Reshaping a minibinder against a folate-pathway kinase

The target is 2-amino-4-hydroxy-6-hydroxymethyldihydropteridine pyrophosphokinase, a bacterial enzyme of folate synthesis. The site spans a helix, the neighboring strand and nearby loops. A 90-residue minibinder meets it with two helices and a loop near its C-terminus.

Target sequence: MMLVLLGLGSNLGNRRRYLLTAIEKLAKHAKINVLSTSTIRETAAYGKTDQPDFLNAAIKIETELSALELLKLTQKIEIQLGRKRTEHWGPRTIDIDILFFGNKVVALPQLQIPHPEIPKRKFVLEPLNEICPNFIDPISQKKIKDLYKEIL

Starting binder: SEEEERKDASQLFVFFLQLYEAAEEGDIEEFPEYRLKLVSSGVLSKLPEELSKELKSLSSKDRKAFLKALAKWFRKNHPEYRFSPEEEEE

Folding the sequences together gives this model.
């Protein structure tokens, strides 16, 4: 089992229900166990004042899936939840990001783990600090709580 | 098995999260839906008999009692399953 940290976000429709449904779909997979979730927090839309605010959360899972298999699953869930509601670009029903995949570093065109923007984004670090403050970023070798302190 | 127990705890945890969030937002329609999913899932039959009977006897209108029973069970049996600091005080 690999320990994985996922970021979740929604700014369209019933945002809370989209987050909860995404978590449910992940937990239904035989090779995934959901171990913890952060509180669900509201954050302002990035760069634009007329978009709805996001609800964001982080979750900790364990999985036997590879990073690429997990990416395919998260993309399938995003399509399932997005295709019912959206016809064009804009706010999203659900985003599921793989933030960390154990201590692995993945550098592929379609998948970068850890995401290079994690240490720069409070809406990512704050929920991670809530559920796994002592988790060590394999790139910086710093704990999440120390990364969070640096952007306060 | 140990693997089966971990899967059951994960599923119960997600049901608990759904119920907690529905109660927190005051969504009267969603709480009964999530309760029905939990009751029909078969996960309750794997809990201690007394707790399982208590949870099955509580209706969707007994939201606080339902959540309290689940939270107590997780704090005692699976303290590693947590979804917010705010829940810790209950």

All structures and binding effects here are computed, not measured, and may be mistaken. Each design is compared with the parent, the best design up to that point.

The first swap is F83S, in the binder's terminal loop, where Phe83 only grazes the target's Thr37, Ser38 and Thr39. Which is predicted to bind more tightly, variant or parent? The parent, by far. The variant finds no reliable binding pose. Such faint contacts do not explain this, though the ring may help organize the loop.

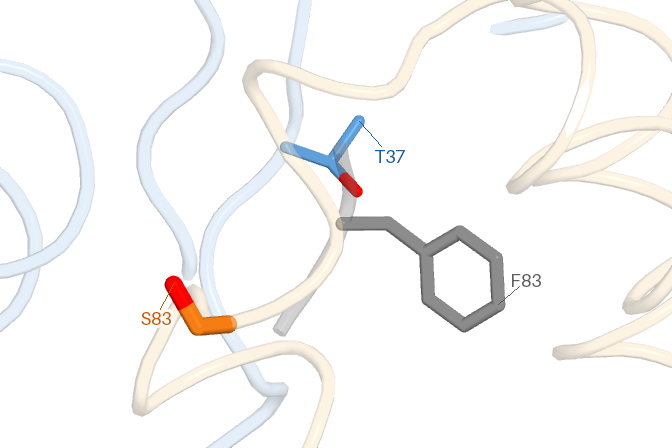
F83S laid onto the parent's pose near target Thr37, with the old side chain gray, the new one orange and target residues blue. These views use one predicted model apiece and draw its polar contacts as dashes; the description keeps to bonds found in a majority of the models.

In the binder's first helix, Lys7 hydrogen-bonds to the target backbone at Ala27, His29 and Ile32. Does a K7N variant bind less well in the prediction? Yes, much less well, with no dependable pose. Asparagine may be a poor stand-in for lysine where the target's helix ends.

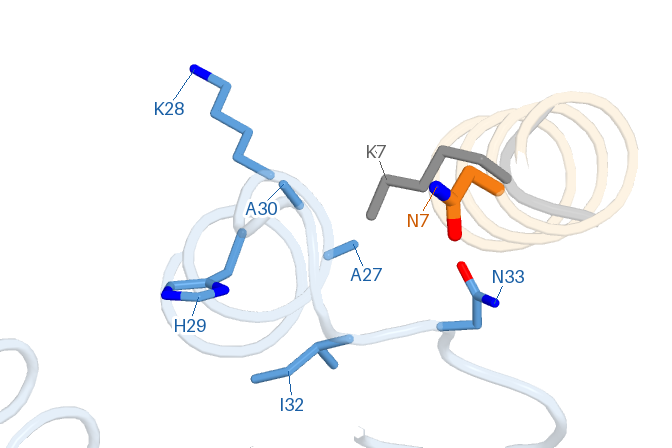
K7N laid onto the parent's pose, beside target Ala27 to Ala30, Ile32 and Asn33.

The binder's Lys61 sits in a loop and has no lasting target contact. Suppose someone claims that K61G would impair recognition. Is that true? No, predicted recognition improves. Gly61 makes no steady contact either, but the binder's Ser84 gains a backbone-to-backbone hydrogen bond with target Thr37. The effect is presumably indirect, perhaps through glycine's freedom to adopt unusual turns. This design becomes the parent.

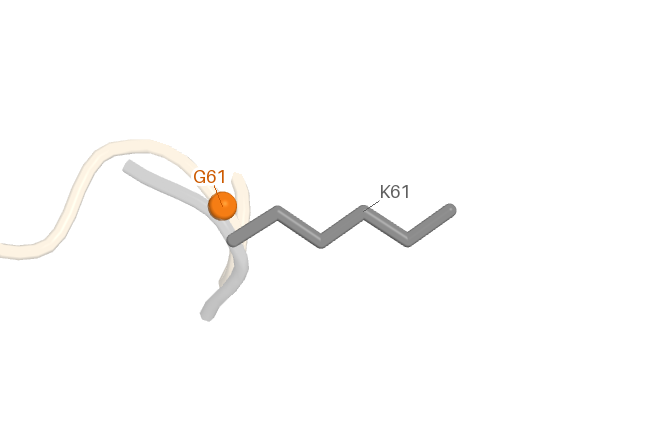
K61G, with no target residue close enough to be drawn.

K7N is now tried on this parent, whose Lys7 holds the same three target backbone positions. With that as the only difference, would modelled binding stay the same? No, it decreases. Asn7 bonds to the backbone of His29 and Ile32 and adds a bond to Asn33, but misses Ala27, and the link from binder Ser84 to target Thr37 disappears. A small amide seems to fit this spot less well.

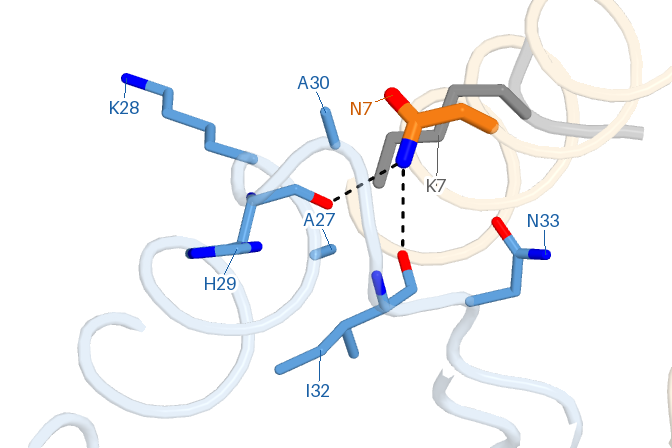
K7N beside target Ala27 to Ala30, Ile32 and Asn33.

Gln18, in the binder's first helix, hydrogen-bonds to target Glu24. Is Q18A harmful or helpful? Very harmful, the prediction suggests. Ala18 merely brushes target Leu20, and the binder's Arg82 and Ser84 lose backbone bonds to target Ser36 and Thr37. A methyl group cannot pair with a carboxylate, and losing that anchor may shift the whole binder.

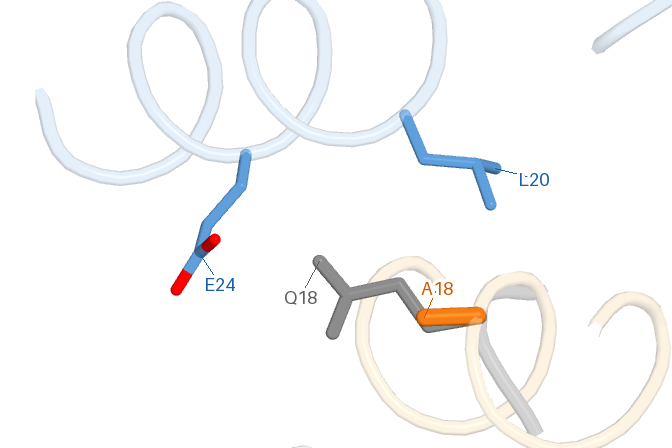
Q18A with target Leu20 and Glu24.

On the same helix, Phe13 lies against the target strand at Val34, Leu35 and Ser36. Could F13W cost the binder some grip? Yes, the predicted grip loosens greatly, and no convincing pose emerges. The larger indole probably overfills a space that suits a phenyl ring.

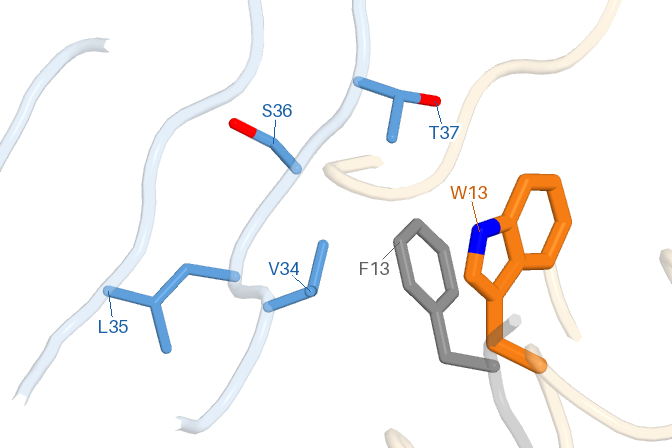
F13W with target Val34, Leu35, Ser36 and Thr37.

The next design combines E25D and Y81F. The binder's Glu25, in the first helix, rests on target Arg16, while its loop residue Tyr81 rests on target Val34 and Leu35. Which should bind more tightly, this design or the parent? The new design, by the calculation. Asp25 keeps its contact with Arg16 and forms a salt bridge to it, and Phe81 retains both hydrophobic contacts, although binder Arg82 loses its bond to target Ser36. Better charge pairing or a less polar ring could be responsible, but neither swap is tested alone. Both carry forward.

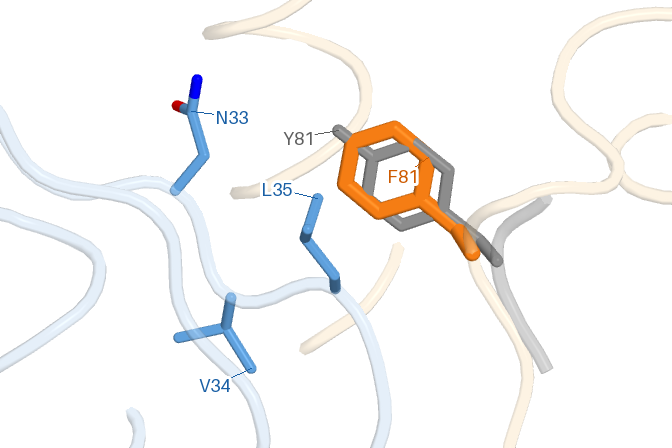
Y81F with target Asn33, Val34 and Leu35.

The binder's loop residue Arg82 pairs its backbone with that of target Leu35 and Thr37. Is the R82K variant expected to bind less well? No, about as well. Lys82 makes the same bonds, as makes sense for contacts that use only the main chain. The parent stays.

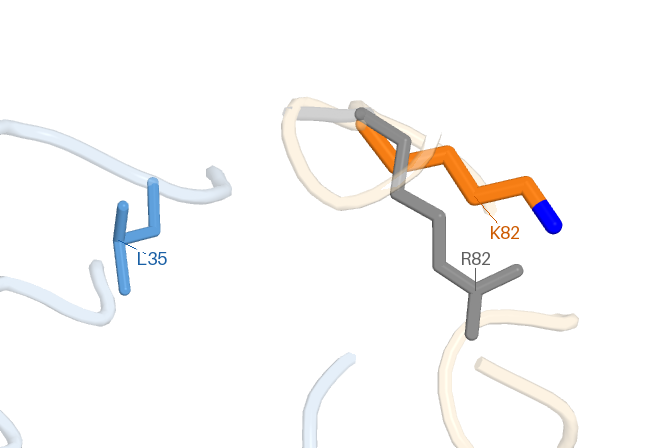
R82K beside target Leu35.

The binder's Lys7 still bonds to the target backbone at Ala27, His29 and Ile32, and also leans on Ala30. Is it true that K7H would impair recognition? No, modelled recognition improves. His7 keeps the Ala30 contact and the Ile32 bond and adds a hydrogen bond to Asn33, while binder Arg82 regains its bond to target Ser36. Asparagine also reached Ile32 and Asn33, so histidine's advantage may lie in a ring that packs as well as bonds. This design becomes the parent.

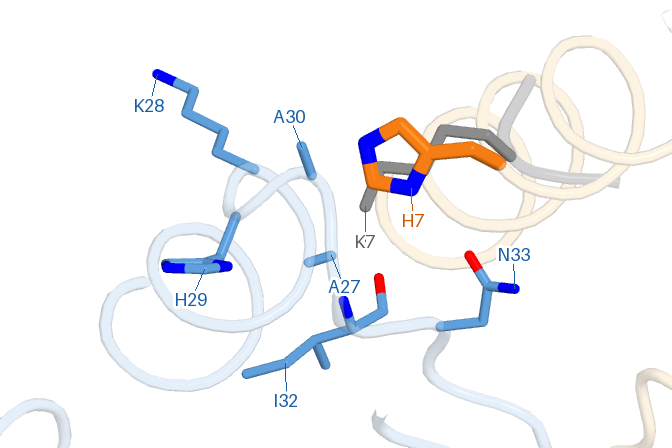
K7H beside target Ala27 to Ala30, Ile32 and Asn33.

Tyr34, in the binder's second helix, hydrogen-bonds to target Arg17. If Y34F were the only change, would predicted binding hold steady? No, it falls sharply. Phe34 has no lasting target contact. The binder's Gln18 gains a bond to the target's Leu20 backbone, but three binder-to-target contacts vanish: Glu33 to Arg17, Glu21 to Ile40 and Arg82 to Thr37. The hydroxyl probably helps position Arg17 and seat this side of the binder.

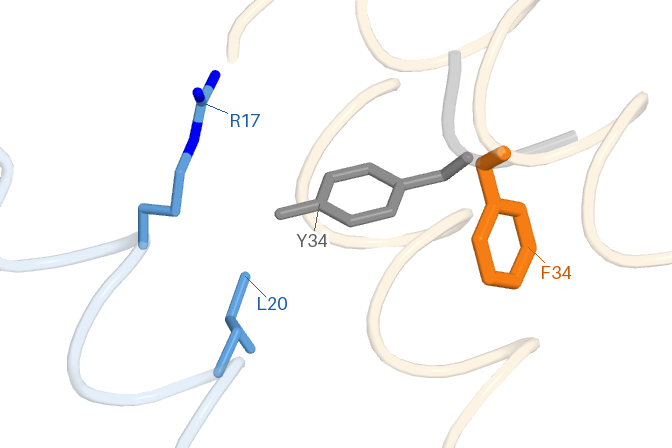
Y34F with target Arg17 and Leu20.

F83S is tried on the current parent, where the binder's Phe83 just skims target Thr37. Is it harmful or helpful here? Strongly harmful, according to the model. Again no reliable pose appears, which fits a structural role for the ring.

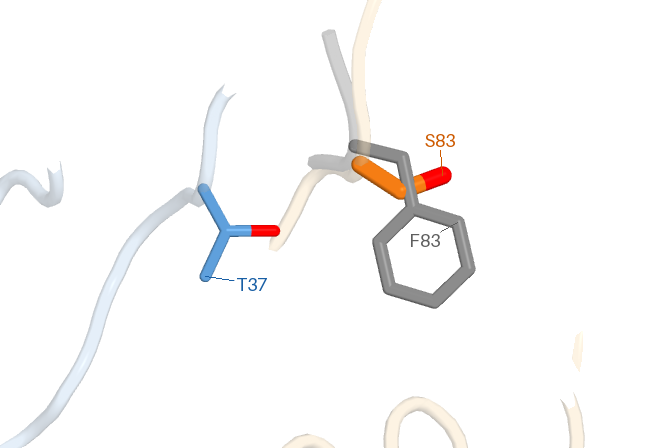
F83S near target Thr37.

Phe15, in the binder's first helix, has no regular contact with the target. Could F15Y weaken the grip? No, the computed grip is about as before. Tyr15 grazes target Glu24 and Lys28, and binder Pro85 settles against target Glu130. There appears to be room for a hydroxyl but little reward, and the parent is kept.

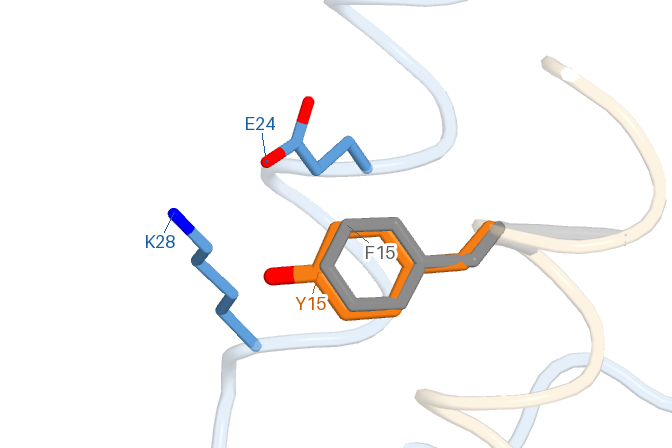
F15Y with target Glu24 and Lys28.

Near the start of the first helix, the binder's Arg6 forms a salt bridge with target Glu62. Between an R6Y variant and the parent, which is the tighter predicted binder? The parent, by a wide margin. The variant has no trustworthy pose. Tyrosine lacks the positive charge that likely secures this end of the helix.

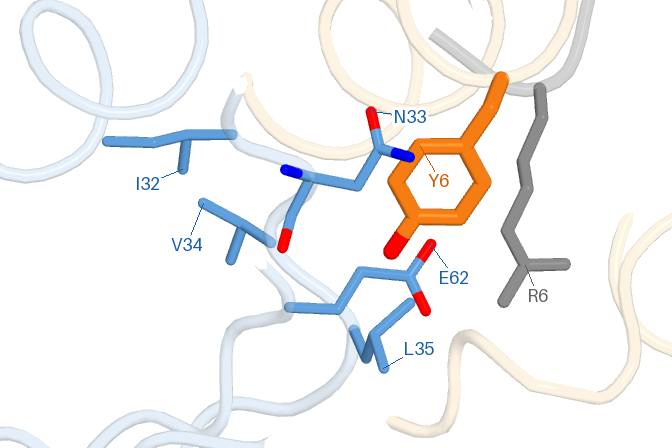
R6Y laid onto the parent's pose, with target Ile32 to Leu35 and Glu62.

Another design pairs K37R with F83S. Lys37, in the binder's second helix, makes a salt bridge with target Glu24, and Phe83 lightly touches target Thr37. Does the pair bind less well in the model? Yes, far less well. Arg37 preserves the bridge, but Ser83 makes no steady contact, and binder Arg82 and Ser84 lose their backbone bonds to target Ser36 and Thr37. F83S is the likely cause, since it is so damaging alone, and the effect of K37R by itself remains unknown.

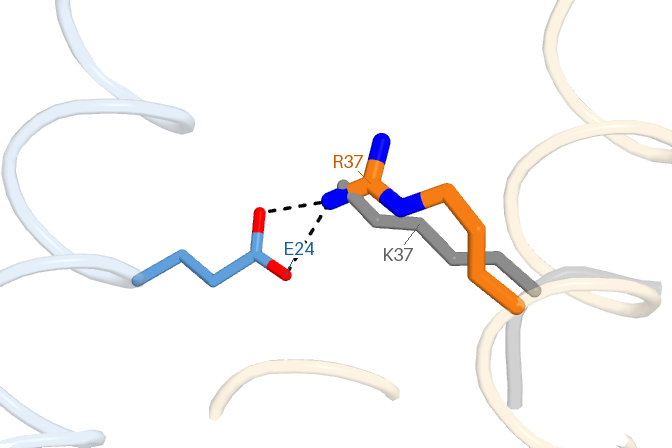
K37R with target Glu24.

Glu30, in the binder's second helix, only brushes target Asn14 and Arg17 in this parent. Is it true that E30V would impair recognition? No, predicted recognition is roughly unchanged. Val30 makes no lasting contact, suggesting that the glutamate contributes little here. The parent stands.

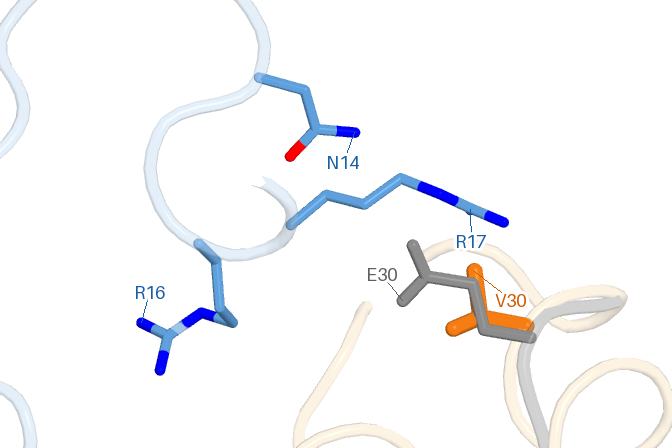
E30V with target Asn14, Arg16 and Arg17.

Ala22, in the binder's first helix, has no steady target contact. Would modelled binding be unchanged with A22I alone? No, it drops steeply. Ile22 makes no steady contact either. Binder Gln18 now leans on target Leu20, but binder Glu33 loses its bridge to target Arg17 and binder Arg82 its bond to target Thr37. The bulky, branched side chain may disturb the binder's own helix packing.

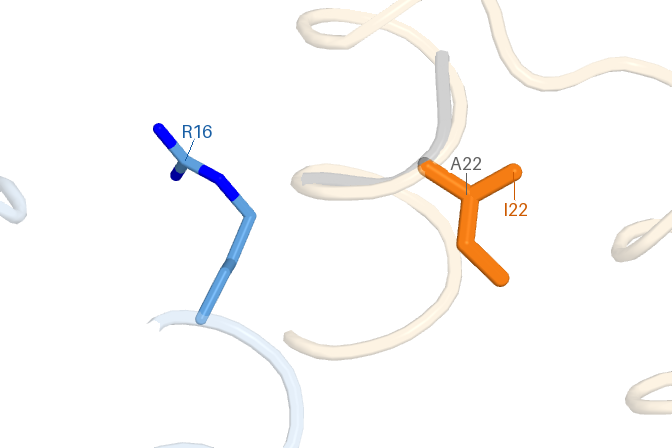
A22I near target Arg16.

The best design overall carries K7H, E25D, K61G and Y81F. It is predicted to bind far better than the starting design, with a confidently modelled interface.

Final binder: SEEEERHDASQLFVFFLQLYEAAEDGDIEEFPEYRLKLVSSGVLSKLPEELSKELKSLSSGDRKAFLKALAKWFRKNHPEFRFSPEEEEE

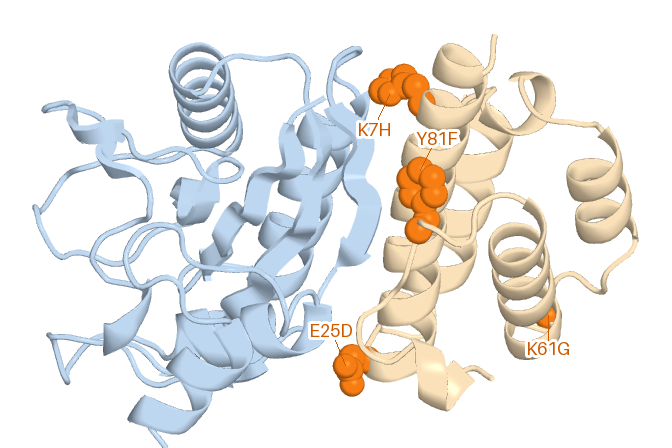
The final complex, with the target pale blue, the binder pale orange and side chains that differ from the start as orange spheres.

The predictions favor a hydrophobic center, with binder Phe13, Val14, Leu17 and Phe81 covering target Leu20, Ile23, Ala27, Val34 and Leu35. Around it they favor matched polar groups on the binder: Arg6 for target Glu62, His7 for Ile32 and Asn33, Gln18 and Lys37 for Glu24, Glu33 and Tyr34 for Arg17, and an acidic residue at 25 beside Arg16. The backbone of binder residues 82 and 84 pairs with the target strand, apparently supported by Phe83 and helped from afar by Gly61.

Binder positions 15, 30 and 82 tolerate the swaps tried. The predictions argue against tryptophan at 13, added bulk at 22, asparagine at 7 and serine at 83, and against removing the charge at 6, the amide at 18 or the hydroxyl at 34.